Substitutions in a minibinder against a JAB domain-containing protein

The starting design was a 68-residue minibinder modelled against a JAB domain-containing protein from the FCB group of bacteria.

Target sequence: MIVLPAGLRGMMSAVWIQNNRHWDELAGQNTLTQLLGTGKPTQREYLGCLAGEVTNDTLWVRELLAAADLKQLQFAVAGNCDQVDHFVGTWHTHPYRAGPDGRALKEPGLSALDLETFASARDLVTLVMWDMDSIDVAAKAPDGSVRHPVPLSPR

Starting design: MKLLDEFSFRFNGKRHIVEIYEKEGDKPTLILISIEEDEDGNKTENKYTTEDEDFYDFVIKVVRKLIQ

Co-folded model of the target and the binder:
């Protein structure tokens, strides 16, 4: 069972919004910041580190930390969590992308590559926030096998 | 006052320790207390208050200011 505090979920939403500003502005029509170049497109993936603890069969996420050496691209992200005390996993975001008719397209859930990377990592849990209110979760069973999807327990 | 949530995060070289309370009254009041600690150990306390607002909307609004 995975427990994510409501406040940390709210923070994940805020980070998702911050890294999806381009599409927020386009959904609200044209924006002067794009024309002036001062509002750089921030439609990019974000990766962060999860610290917490495991007691019995429950994984508790306690803290979100910035990854070291973070490199953000529109549909890829890399970072380092090696120095995180009480590391339990990672999370990242999927920004919207442009559809063929100019509508925003969502990228729901963990991709096959996300799951393959997770399977070989030391992470016990990984999450993707793919919309302001939408999270997909994978976790490792005690035998190391990947479980996906995994529900989050409400607090 | 009742503690609703407590968590921390580290962004932009600062650690943020957040506590969120509900104060009973005619209308529910949410109080968010944020302690920011910089790399030198200096602490700054901020308090945010709202009435009749959804918990998630309030958290998102405040946290967006904190990670700016």
């Amino acid at each position: 069972m995975i427990v994510l505090p409501a406040g940390l979920r709210g923070m994940m939403s805020a980070v998702w919004i911050q890294n999806n500003r381009h599409w927020d502005e386009l959904a609200g029509q044209n924006t002067l910041t794009q024309l002036l170049g001062t509002g750089k497109p921030t439609q990019r993936e974000y990766l962060g580190c999860l610290a917490g603890e495991v007691t019995n069969d429950t994984l508790w996420v306690r803290e979100l930390l910035a990854a070291a050496d973070l490199k953000q691209l529109q549909f890829a992200v890399a970072g380092n969590c090696d120095q995180v005390d009480h590391f339990v996993g990672t999370w990242h975001t999927h920004p919207y992308r442009a559809g063929p008719d100019g509508r925003a397209l969502k990228e729901p859930g963990l991709s096959a590559l996300d799951l393959e990377t997770f399977a070989s990592a030391r992470d016990l849990v990984t999450l993707v926030m793919w919309d302001m209110d939408s999270i997909d979760v994978a976790a490792k069973a005690p035998d190391g096998s990947v479980r996906h999807p995994v529900p989050l327990s409400p607090r | 006052m009742k503690l609703l949530d407590e968590f921390s995060f580290r962004f932009n070289g600062k650690r943020h320790i957040v506590e969120i309370y509900e104060k009973e009254g005619d209308k529910p009041t949410l109080i968010l207390i944020s302690i920011e600690e910089d790399e030198d150990g200096n602490k700054t306390e901020n308090k945010y208050t709202t009435e009749d607002e959804d918990f998630y909307d309030f958290v998102i609004k405040v946290v967006r200011k904190l990670i700016q």

The binder's first strand paired with the target backbone at Leu64 and Ala66, while its helix lay along the target helix running from Ala6 to Gln18. All structures and binding effects described here were computed, not measured. Each candidate was made from the working design, the best found up to that point.

1. Tyr56Leu replaced a binder helix residue that rested against target Ala6 and Arg9. Computed binding fell sharply, and no reliable pose emerged. Leucine probably could not cover this end of the target helix as the broad ring had.

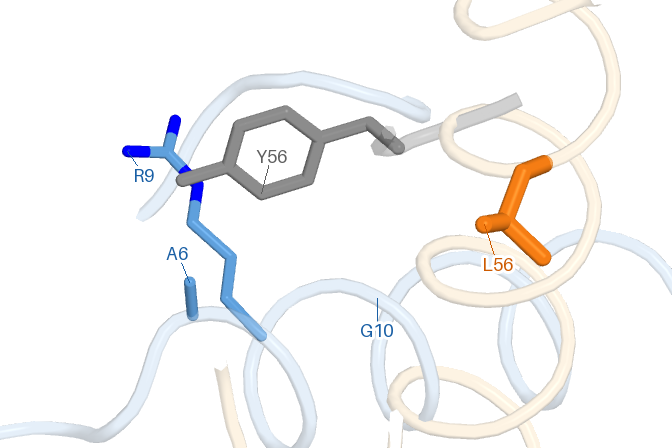
Tyr56Leu on the earlier pose, with the old side chain gray, the new one orange, and target Ala6, Arg9 and Gly10 blue. Here and below, any dashes link polar atoms that lie close in one sampled model; the discussion ignores those that don't recur across predictions.

2. His16Asn + Ser34Val changed the binder's second and third strands, where neither residue had steady contact with the target. The candidate scored far below the working design and could not be placed with confidence. Contacts did not explain this, though the binder's own fold may have suffered.

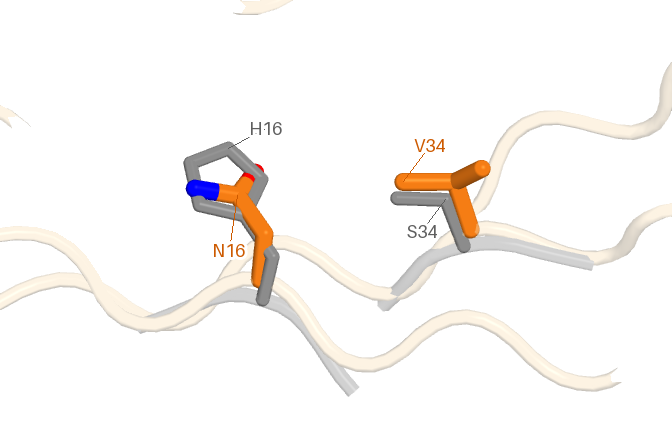
His16Asn + Ser34Val on the earlier pose, with no target residue near enough to draw.

3. Phe7His + Phe11Glu altered two first-strand rings, the former touching target Gly7 and Leu8, the latter target Met11, Val15 and Tyr46. The calculation strongly disfavored the pair and gave no dependable pose. Polar groups likely suited this nonpolar surface poorly, but the two effects could not be separated.

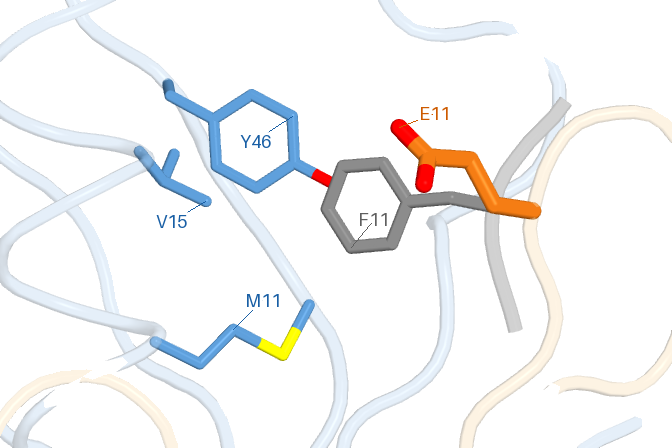
Phe11Glu on the earlier pose, beside target Met11, Val15 and Tyr46.

4. Ser8Ala + Arg64Leu removed a strand hydroxyl that hydrogen-bonded to target Glu63 and a helix arginine lying against target Ala14 and Ile17. Computed binding went up, and this became the working design. Ala8 kept the backbone bond to target Leu64 and added one to Arg62, while the new leucine touched Ala14, plausibly a better partner for that nonpolar spot.

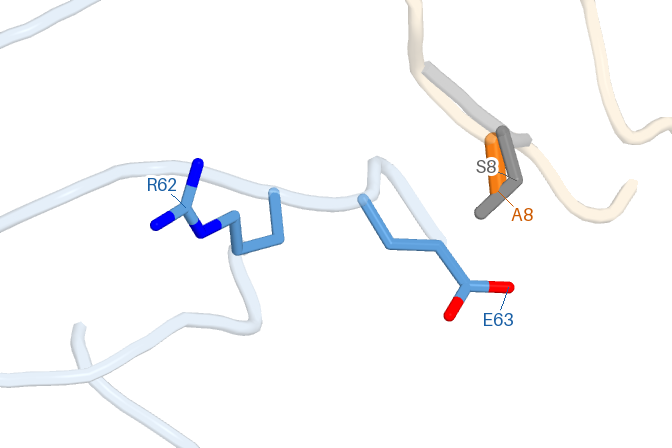
Ser8Ala beside target Arg62 and Glu63.

5. Phe11Met exchanged the strand ring that now contacted target Met11 and Tyr46. It scored above the working design and was carried forward. Methionine kept both contacts, and binder Phe55 reached target Gly7. A flexible nonpolar side chain may have let the surfaces settle together more easily.

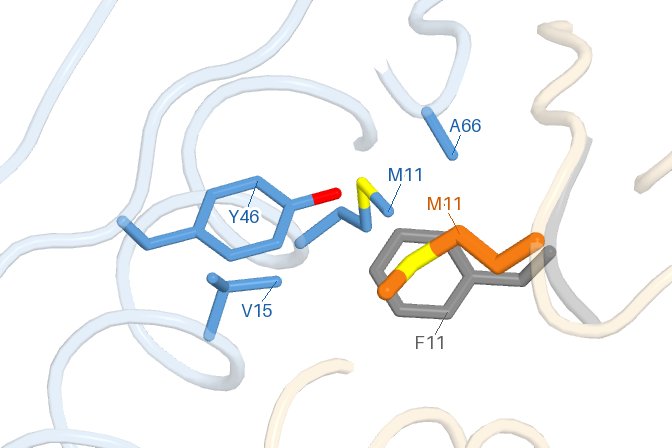
Phe11Met among target Met11, Val15, Tyr46 and Ala66.

6. Ile60Asp changed the binder helix where it sat on target Gly10, Ser13 and Ala14. Computed binding dropped steeply, leaving the pose uncertain. Those small residues offered no countercharge, so burying a carboxylate there was probably costly.

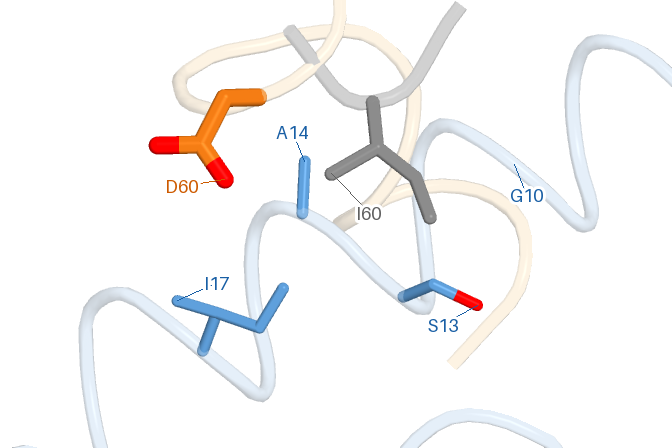
Ile60Asp on the earlier pose, facing target Gly10, Ser13, Ala14 and Ile17.

7. Ala8Ile + Gln68Leu replaced the strand alanine against target Glu63 and the binder's last residue, which only grazed target Gln18. The pair scored far below the working design. Both positions kept their contacts, but binder Arg15 lost its salt bridge to Glu63. Crowding by isoleucine was one possible cause, though neither substitution was tried alone.

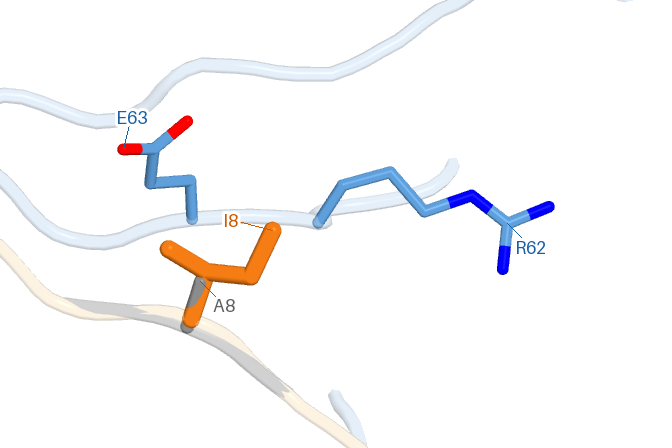
Ala8Ile beside target Arg62 and Glu63.

8. Arg10Leu removed a strand arginine that formed a salt bridge with target Glu63 and leaned on Leu65. The calculation disfavored it. Leucine preserved the Leu65 contact and the backbone bonds to target Leu64 and Ala66, suggesting that the loss lay in arginine's charge or reach.

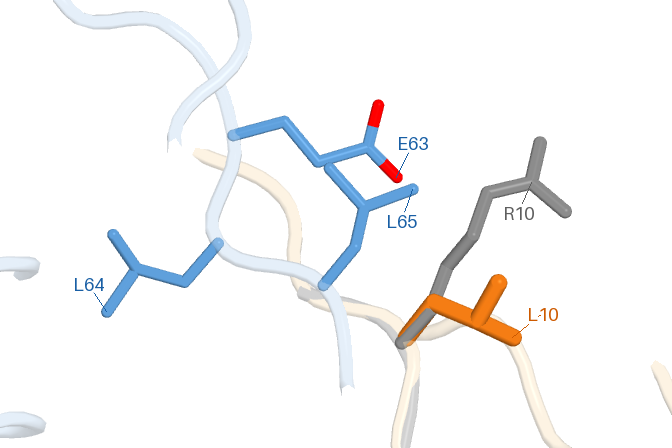
Arg10Leu near target Glu63, Leu64 and Leu65.

9. Ala8Ser restored the original residue where alanine touched target Glu63. Computed binding was essentially unchanged, and alanine stayed. The hydrogen bond to Glu63 returned without benefit, perhaps because water could serve equally well. This pointed to Arg64Leu as the likelier source of the gain in candidate 4.

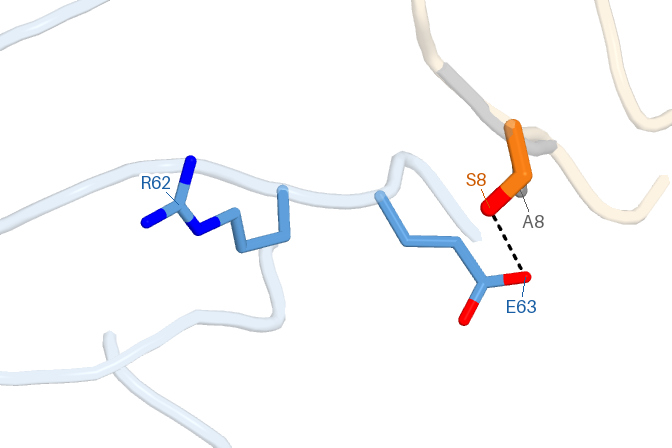
Ala8Ser beside target Arg62 and Glu63.

10. Phe55Ile replaced the binder helix ring covering target Ala6 and Gly7. Computed binding went down heavily. Isoleucine made no steady contact with the target, presumably being too short to reach a surface with so little side chain of its own.

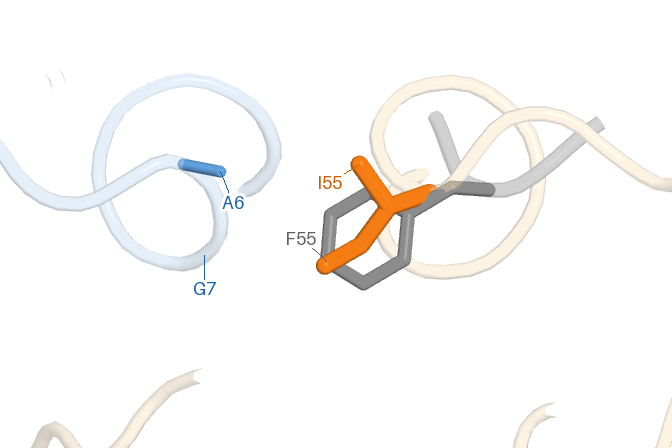
Phe55Ile opposite target Ala6 and Gly7.

11. Phe9Gln + Phe55Leu changed a strand ring lying against target Met11 and Leu64, along with the helix ring over Ala6 and Gly7. The candidate was strongly disfavored, with no trustworthy pose. Either substitution could have been responsible, since glutamine brought an amide into a nonpolar site and leucine, like isoleucine before it, shortened position 55.

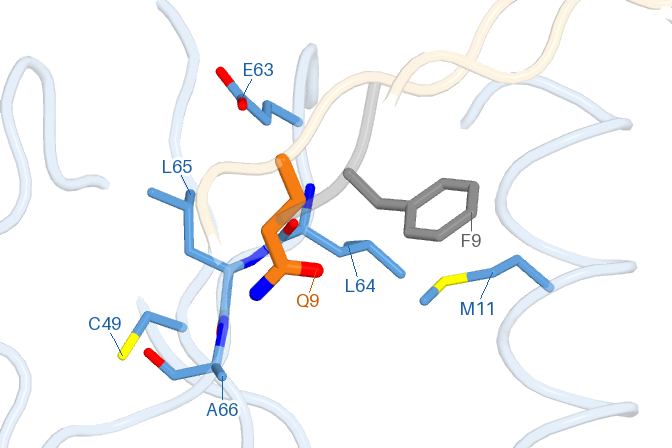
Phe9Gln on the earlier pose, near target Met11, Cys49, Leu64 and Ala66.

12. Asp5Ser altered a first-strand residue that hydrogen-bonded to the backbone of target Ala6 and Gly7. It scored above the working design and took its place. Serine kept the bond to Gly7, and binder Tyr56 gained contact with target Gly10. A small neutral group may have capped the start of the target helix at a lower cost in shed water.

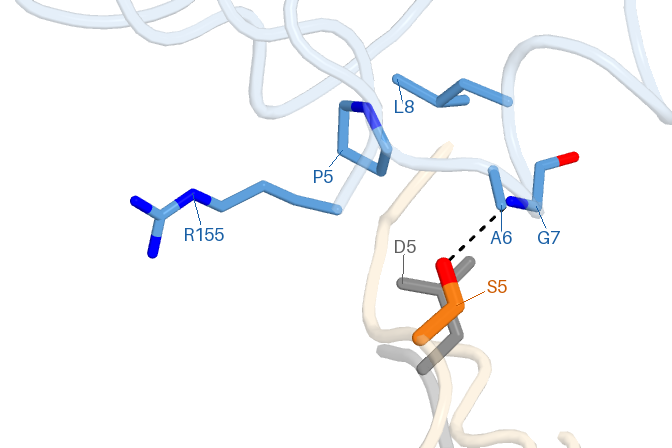
Asp5Ser near target Pro5, Ala6, Gly7, Leu8 and Arg155.

13. Val63Ala trimmed a binder helix residue that met target Met11 and Ala14. The calculation favored it, and it was kept. Alanine touched only target Met11, but binder Phe7 reached target Pro5 and binder Ile67 gained Ala14 and Val15, while binder Met11 lost target Tyr46. Less bulk probably let the helices sit closer.

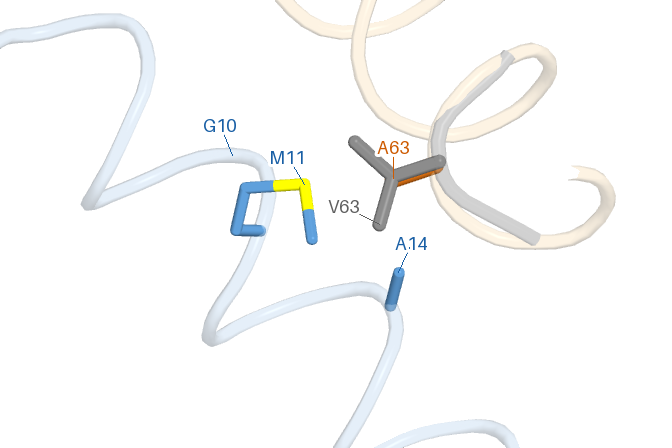
Val63Ala facing target Gly10, Met11 and Ala14.

14. Ala8Val + Arg15Tyr changed two binder residues that met target Glu63, the alanine by packing and the second-strand arginine through a salt bridge. Computed binding fell a long way, and the pose became unreliable. Lost charge, added bulk or both may have contributed.

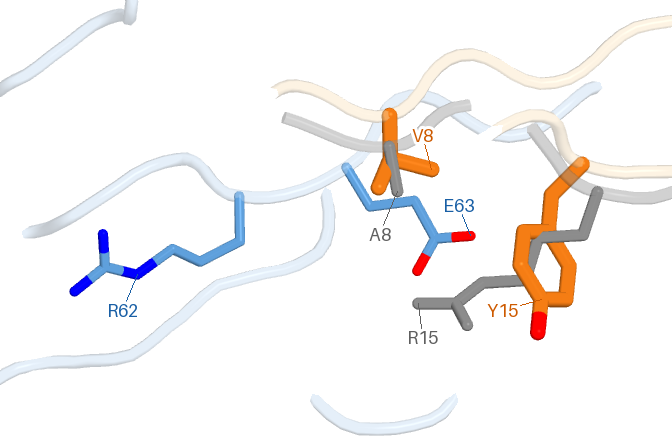
Ala8Val + Arg15Tyr on the earlier pose, beside target Arg62 and Glu63.

15. Arg10Ile replaced the strand arginine, which still touched target Leu65 but no longer held a steady salt bridge. It scored below the working design. Isoleucine kept the packing and backbone bonds, so the contacts gave no explanation. As with leucine, losing a positive charge near target Glu63 may have mattered.

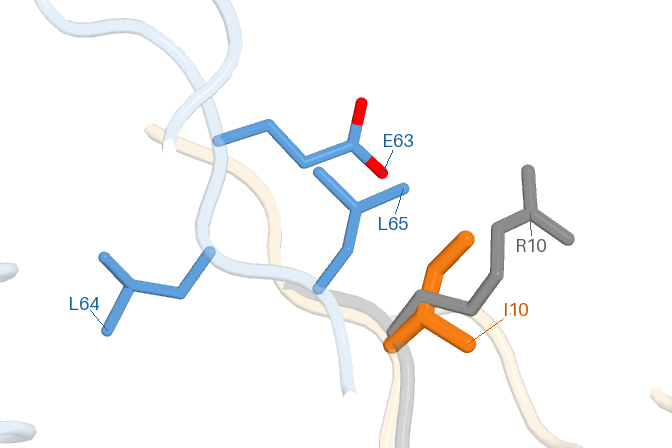
Arg10Ile near target Glu63, Leu64 and Leu65.

16. Ala8Thr put a branched, polar residue where alanine met target Glu63. The candidate scored about level with the working design and was not adopted. The backbone bonds held and binder Arg10 now touched Glu63, while binder Arg15 lost its salt bridge and binder Phe7 left target Pro5. Neither branching nor the loss of that bridge therefore seemed enough to explain candidates 7 and 14.

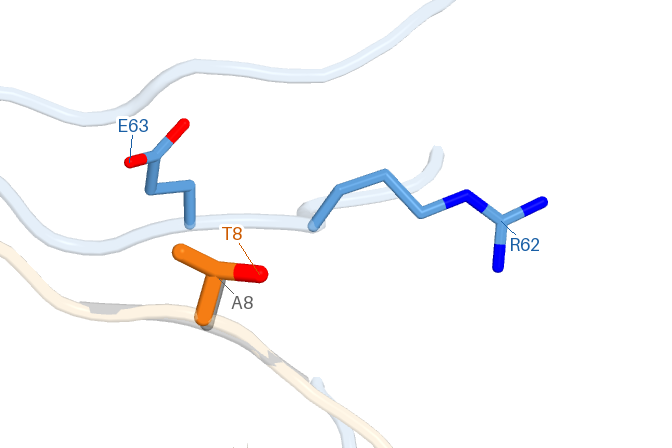
Ala8Thr beside target Arg62 and Glu63.

The best design overall was candidate 13, carrying Asp5Ser + Ser8Ala + Phe11Met + Val63Ala + Arg64Leu. It scored far above the starting design, and its interface was predicted with confidence.

Final design: MKLLSEFAFRMNGKRHIVEIYEKEGDKPTLILISIEEDEDGNKTENKYTTEDEDFYDFVIKVALKLIQ

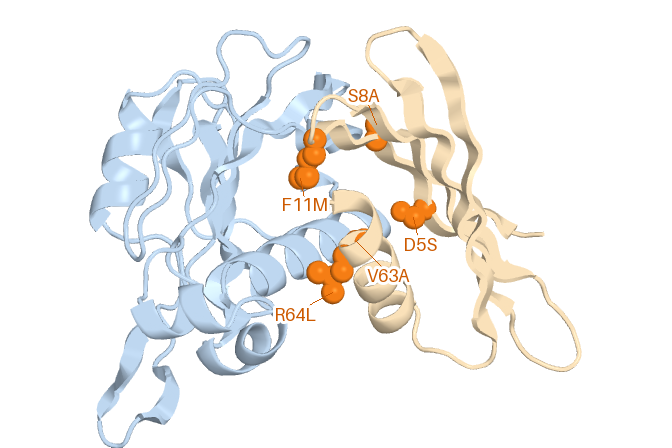
The final complex, with the target pale blue, the binder pale orange and the substituted side chains as orange spheres.

The predictions favored a binder that paired one strand with target Arg62, Leu64 and Ala66 and covered the target helix with nonpolar side chains. On the binder strand, they preferred serine to aspartate at position 5, methionine to phenylalanine at 11, and arginine to leucine or isoleucine at 10. Alanine, serine and threonine served about equally at 8. Phe7 and Phe9 covered target Met11 and Arg15 paired with target Glu63, although these three were only changed in disfavored pairs.

On the binder helix, the calculation favored aromatic rings at 55 and 56 near target Ala6, nonpolar Ile60 over target Gly10 and Ala14, a small alanine at 63, and probably leucine at 64, with Ile67 extending the contact to target Val15 and Gln18. It argued against shrinking those rings, placing a charge at 60, or assuming that positions away from the interface were free to change.